Editing a minibinder against a bacterial transposase domain protein

An arginine projected from one strand of the target, within reach of a loop, a strand and a helix of the binder. It belonged to a bacterial protein containing a putative transposase helix-turn-helix domain, and the binder was a designed chain of 94 residues. All structures and outcomes here came from computed predictions of the interface, and no affinity was measured.

The target sequence was: MLKFSYKFRLYPNKTHLQKLESTLELSRELYNSALLHRISAWQKARYHVTYTEQANSLVEVKQVRPEFEEVHSQVLQDVLRRLDKNFRAFFRRLGNGEKPGFPRFKGRNWYKSFCYPQSGWQFLGDRKIQISKIGIIRVKVLVSMLLG

The starting binder was: QKWKNFPSAHIEWGPKRPFYLPVSVINNEEFEKEVLKDFEENVKESFEGDDEDEETKEYKEDLAEELGITVEELEKLKEKYGKDFFDVIVALLQ

Computed backbone of the complex, before any changes:
């Protein structure tokens, strides 16, 4: 299957901007909380927390912090996948005798994106894209190219 | 063919606080047709007339950056190729 890459510039209104910024901040908070959870479980109990355990806990996270309901669920799952990927990369470097870099807590300048990995978005044509939990945002196309 | 076959979309923060949406799409002719239609309209309107607002200026800067050229060079391509300008843009992106 051939994959194609496209890039759009978004032109959000004020309400869109508030939701985009809130989604970034909530994603960063989840990442840092999940990192702390893994560190604490290992330090206190030598327990290796898995992605699946953290993803299953999202139900409880939303009960305690209802604002996470304003983020598409797959976006939150992707945050936890990013952390898991960083731990897997760390252990791979450690096992290879390379200089390992332990996953770091993310300040605002270090967490700049979030991902709809499968669902929750749709290009509507007519210079508009629909993004779940955010709305319909005006766009302009910048790039169309084939990826191998 | 529905557009539900799209594998991912990342929303990311750009250098001037704009948001960008890169997407990867498994071969989808309807999606490509709609995107290229909008792309052509965006490019055509951006070079229409002598006055440009800040949005148009920023779009030209972004487009030039994607092409690896300056905005001045982009304007010269418009002058050189006239009605063929969009086809040149698409070719350069490939």
């Amino acid at each position: 299957m051939l994959k194609f890459s496209y890039k759009f510039r978004l032109y959000p209104n004020k309400t869109h901007l508030q939701k985009l910024e809130s989604t970034l901040e909530l994603s960063r908070e989840l990442y840092n909380s999940a990192l702390l959870h893994r560190i604490s479980a290992w330090q206190k109990a030598r327990y290796h927390v898995t992605y699946t355990e953290q993803a299953n806990s999202l139900v409880e996270v939303k009960q305690v912090r209802p604002e996470f309901e304003e983020v598409h669920s797959q976006v939150l799952q992707d945050v936890l996948r990013r952390l898991d990927k960083n731990f897997r990369a760390f252990f791979r470097r450690l096992g290879n005798g390379e200089k390992p870099g332990f996953p770091r807590f993310k300040g605002r300048n270090w967490y700049k994106s979030f991902c709809y990995p499968q669902s929750g978005w749709q290009f509507l044509g007519d210079r508009k894209i629909q993004i779940s939990k955010i709305g319909i945002i005006r766009v302009k196309v910048l790039v169309s190219m084939l990826l191998g | 063919q529905k557009w539900k076959n799209f594998p991912s979309a990342h929303i990311e923060w750009g250098p001037k606080r704009p948001f960008y949406l890169p997407v990867s799409v498994i071969n989808n002719e309807e999606f490509e047709k709609e995107v290229l239609k909008d792309f052509e309209e965006n490019v055509k309107e951006s070079f229409e007339g002598d006055d440009e607002d800040e949005e148009t200026k920023e779009y030209k800067e972004d487009l030039a950056e994607e092409l690896g050229i300056t905005v001045e060079e982009l304007e010269k391509l418009k002058e050189k190729y006239g009605k063929d300008f969009f086809d040149v843009i698409v070719a350069l992106l490939q």

The binder's first strand paired with the target's backbone from K112 to Y116, and its second from F4 to L10. Its first helix lay across the target's Y6, F123 and V141, while its second reached that arginine, R9. Each mutant carried binder edits and was compared with the parent, the best design at the time.

E55Q ranked lower than the parent. In the second helix, the glutamate had formed salt bridges with the target's R138 and K140. Glutamine still lay against target Y11 and hydrogen bonded to R138, but a neutral amide probably suited this basic patch less well.

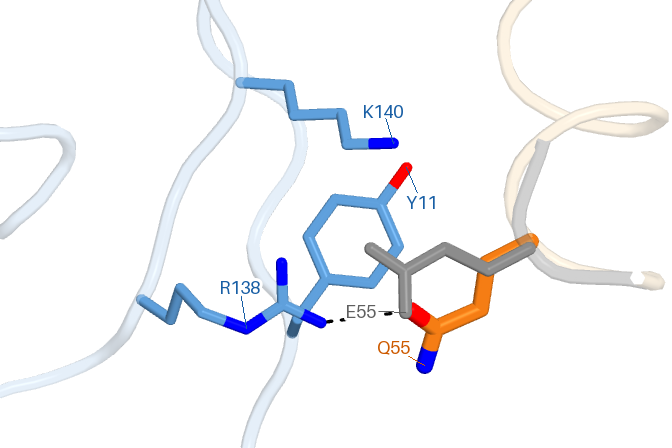
E55Q is shown with the old side chain in gray, the new one in orange, and target Y11, R138 and K140 in blue. The close-ups each come from a single predicted structure, whose polar contacts are dashed; the text goes by what most predictions agree on, which may be fewer bonds.

I11V/E41P ranked far lower, and the binder could not be placed reliably. The first-strand isoleucine had nestled among target L20, F114, Y116 and I131, and the first-helix glutamate had paired with target R127. Valine fills less space and proline disrupts helices, so either edit could have been responsible.

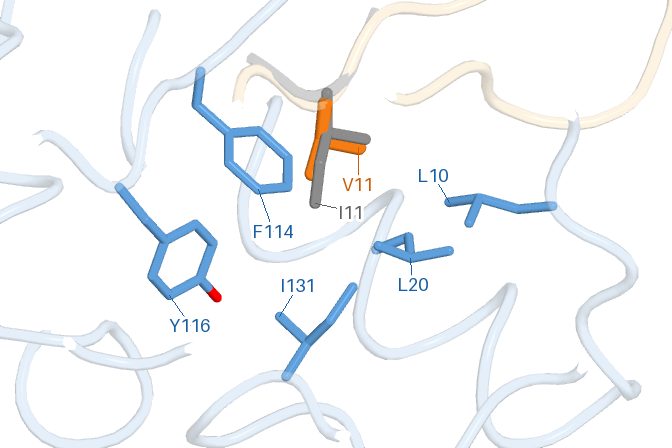
I11V is shown with target L20, F114, Y116 and I131.

N27S/F39L was a poorer predicted binder. In the loop after the second strand, serine lost the asparagine's backbone hydrogen bond to target L2 and its contact with F4. In the first helix, leucine reached target V141 but no longer L142. The two costs could not be separated.

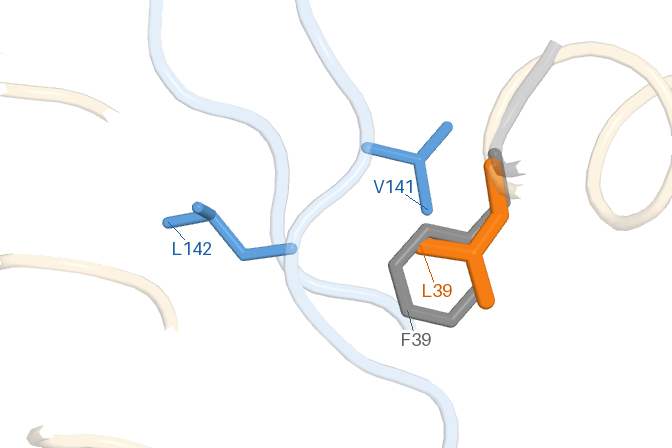
F39L appears beside target V141 and L142.

E58R was predicted to be strongly deleterious. This second-helix glutamate had formed a salt bridge and a backbone hydrogen bond with the target's R9. Arginine lost both and set one positive charge beside another, presumably turning attraction into repulsion.

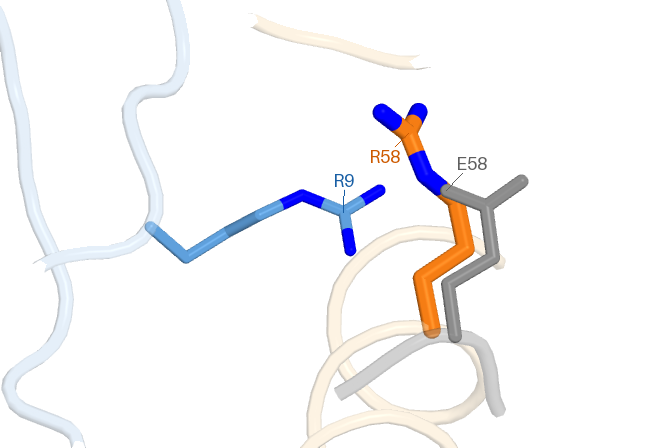
E58R is shown with target R9.

D62W/L63K ranked far lower and left the binding position uncertain. In the second helix, D62 had paired with target R9 and rested on L142, which binder L63 only grazed. Replacing the acid with a bulky ring may have done the damage, although lysine could also have disturbed the binder's own packing.

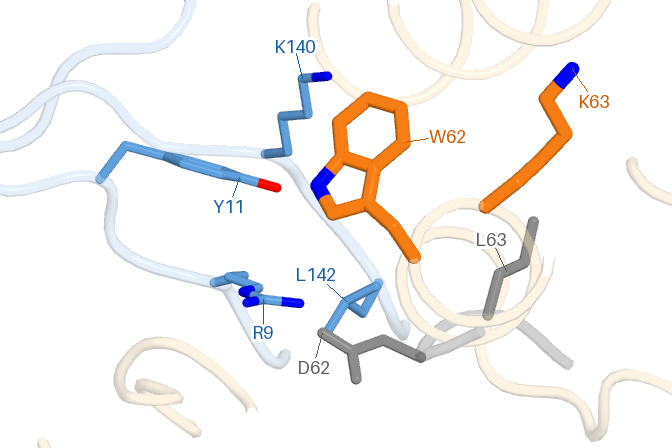
D62W/L63K is laid onto the parent's pose beside target R9, Y11, K140 and L142.

F39I gave a poorer predicted binder. Isoleucine kept target V141 but exchanged L142 for V143, and the neighboring binder residue D38 lost its hold on target D126. Together with the earlier leucine, this suggested that a smaller aliphatic side chain could not stand in for the ring.

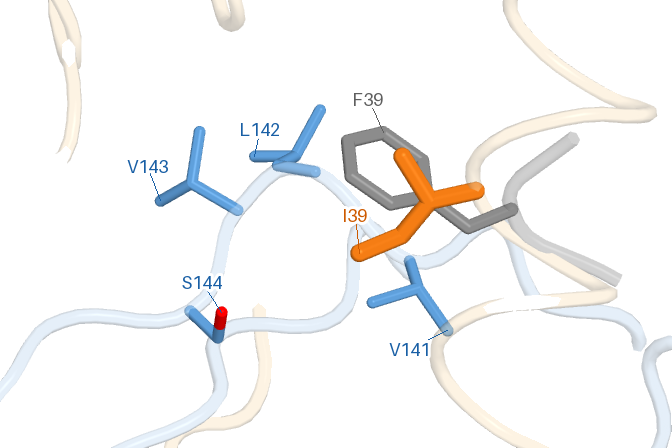
F39I appears with target V141, L142, V143 and S144.

P22N ranked higher and became the parent. Both side chains, in the second strand, only brushed target Y6 and K7, so local contacts did not explain the gain. Removing proline may have let the strand adopt a more regular shape.

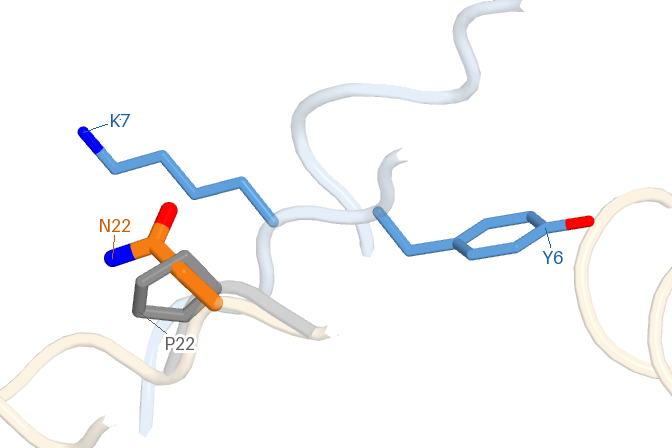
P22N is shown beside target Y6 and K7.

E32F/D38E was predicted to be beneficial, and both first-helix edits were carried forward. Where E32 had touched only target F4, phenylalanine also reached Y6, S144 and M145, a largely nonpolar surface suited to a ring. The longer acid at 38 kept its hydrogen bond to the backbone of target R127, added one to that of D126, and lay against F123 and V141. Either edit, or both, could have helped.

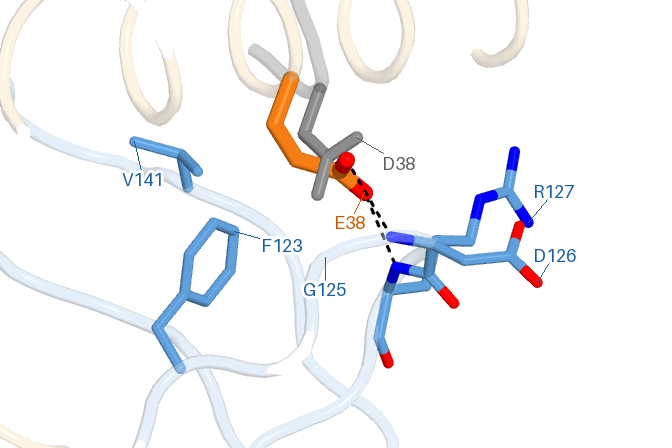
D38E is shown with target F123, D126, R127 and V141.

N28V/F32K was a much poorer predicted binder. Lysine merely skimmed target F4 and Y6, giving up the ring's broad contact, while valine in the preceding loop lost the asparagine's faint contact with the same pair. The missing ring seemed the likelier cause, though it was not tested alone.

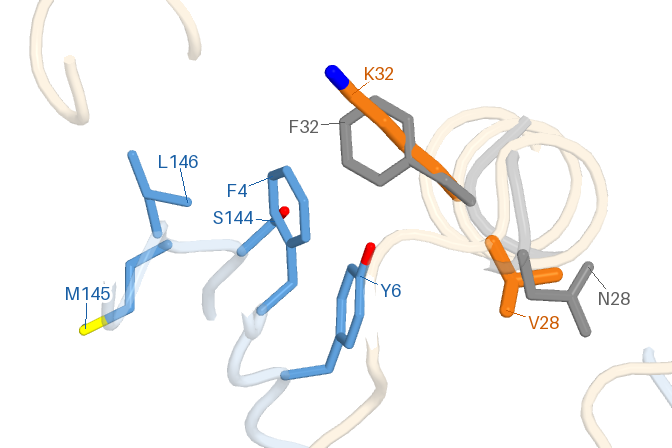
N28V/F32K appears with target F4, Y6, S144 and M145.

E38D/S46E was predicted to be neutral, so the parent stayed. Aspartate lost contact with target V141 but formed a salt bridge with R127. Farther along the first helix, E46 replaced serine's hydrogen bond to target K140 with a salt bridge. Gains may have offset losses, or neither edit mattered much.

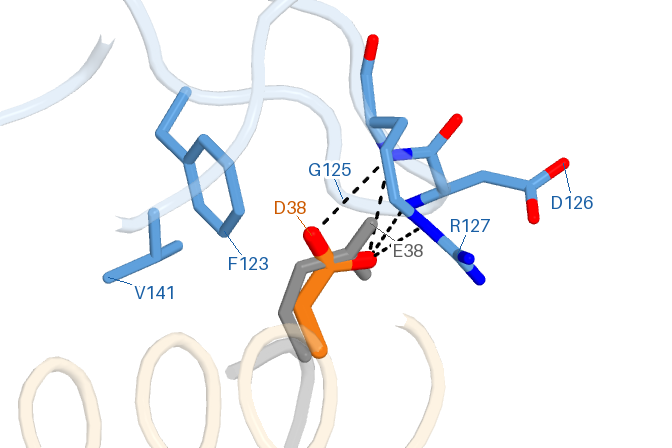
E38D is shown with target F123, D126, R127 and V141.

N27S/N28R ranked lower. Serine kept the backbone pairing with target L2 but lost the asparagine's additional hydrogen bond to it and the contact with M1. Position 28 remained at the fringe of target F4 and Y6. Both mutants containing S27 had thus fallen behind, hinting that serine was too short, although each carried a second edit.

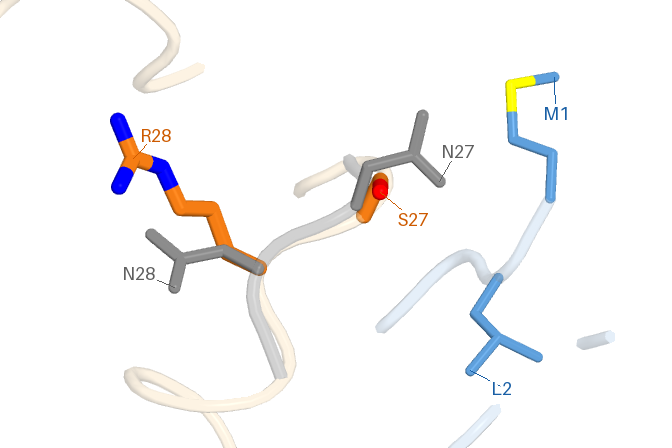
N27S/N28R appears beside target M1 and L2.

F31Y was predicted to be deleterious. The first-helix ring stayed on target F123 but traded Y6 for W121, and binder E29 lost touch with target L2 and F4. The added hydroxyl apparently fitted poorly in this aromatic cluster.

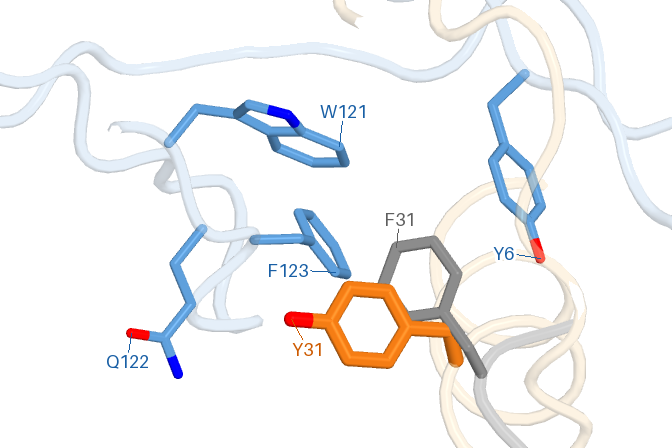
F31Y is shown among target Y6, W121 and F123.

L21V/F39Y was a better predicted binder and took over as the parent. In the second strand, valine preserved the backbone pairing and side-chain contact with target F8, while touching L10 instead of I129. Tyrosine retained the ring's contacts with target V141, L142 and S144, added V143, and hydrogen bonded to the backbone of L142. Unlike leucine or isoleucine, it offered both a ring and a polar tip, a plausible advantage, though the valine may also have contributed.

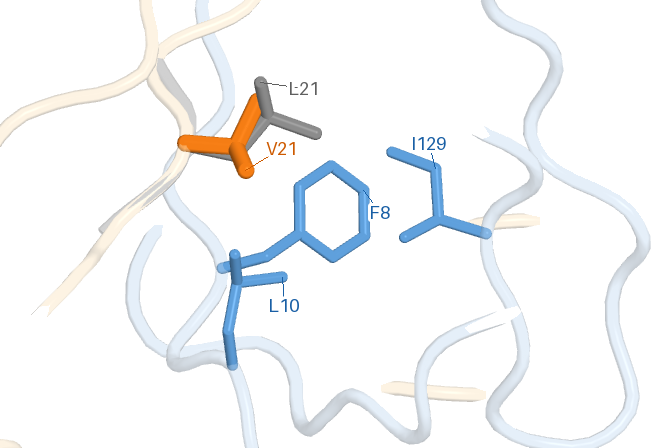
L21V is shown with target F8, L10 and I129.

N22D ranked lower. Both side chains lay against target K7, and the new negative charge formed no salt bridge with it. Binder P18 lost contact with target L17, but the contacts offered no clear explanation.

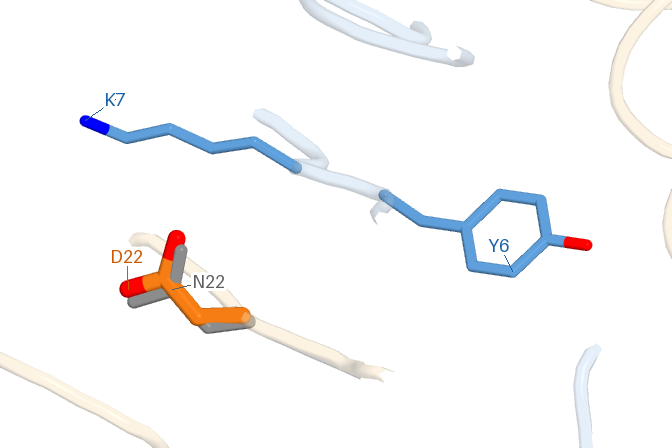
N22D appears beside target Y6 and K7.

F32Y/E34Y gave a poorer predicted binder. Y32 kept its contacts with target F4 and Y6 but lost M145 and the backbone hydrogen bond to Y6. On the same helix, Y34 stayed on target F123, reached G125 and bonded to the backbone of D126. These additions may have failed to repay the losses at 32, but neither edit was isolated.

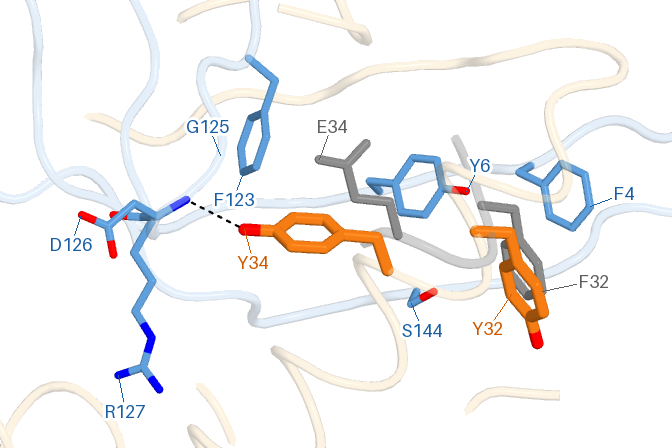
F32Y/E34Y is shown with target F4, Y6, F123, G125 and D126.

I11K/V21N was predicted to be strongly deleterious, with no dependable model of the complex. I11 had rested on target F114, Y116 and I131, and V21 on target F8 and L10. Burying a charge and an amide against these hydrophobic residues was probably costly for the two binder strands.

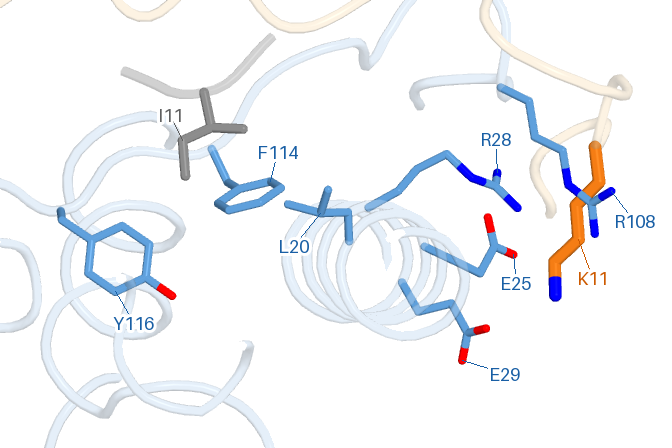
I11K is laid onto the parent's pose near target L20, F114 and Y116.

H10Q/V21Q ranked lower. In the first strand, Q10 touched target S113 where histidine had touched C115. Q21 lost the backbone pairing with target F8 and the packing against F8 and L10. This again suggested that position 21 suited a nonpolar residue, though H10Q may have shared the blame.

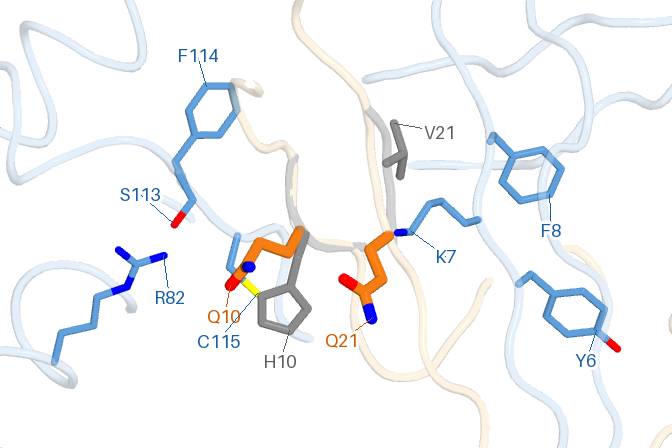
H10Q/V21Q appears with target Y6, K7, F8, S113 and C115.

The best design overall carried L21V/P22N/E32F/D38E/F39Y. It ranked far higher than the start, and its interface was predicted with confidence.

Its sequence was: QKWKNFPSAHIEWGPKRPFYVNVSVINNEEFFKEVLKEYEENVKESFEGDDEDEETKEYKEDLAEELGITVEELEKLKEKYGKDFFDVIVALLQ

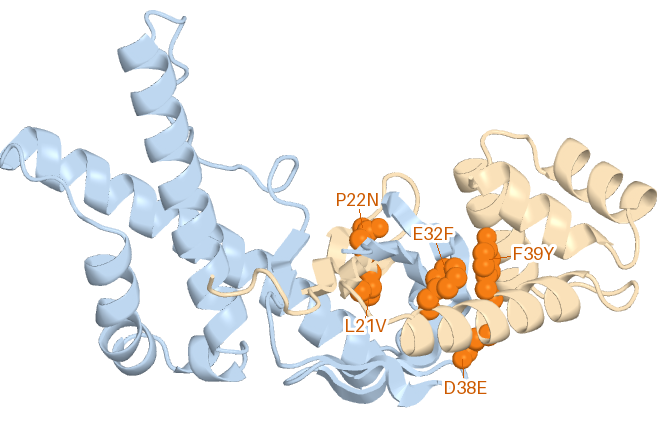
The whole final complex is shown with the target in pale blue, the binder in pale orange, and the side chains that differ from the start as orange spheres.

For this target, the predictions favored two binder strands paired with the target's backbone and anchored by hydrophobic side chains, isoleucine at 11 and valine at 21. Asparagine was preferred to proline or aspartate at 22 and was retained at 27. In the first helix, they favored phenylalanines at 31 and 32, an acid at 38 reaching the backbone of target D126 and R127, and an aromatic ring at 39, where tyrosine could bond to target L142. In the second helix, they favored acids at 55, 58 and 62, facing the target's R138 and R9.

The predictions disfavored polar residues at the strand anchors, tyrosine at 31, tyrosine or lysine at 32, smaller aliphatic residues at 39, and the loss of those second-helix acids. Many of these preferences rested on paired edits. Among the single edits, the strongest warning was against placing a positive charge beside the target's R9.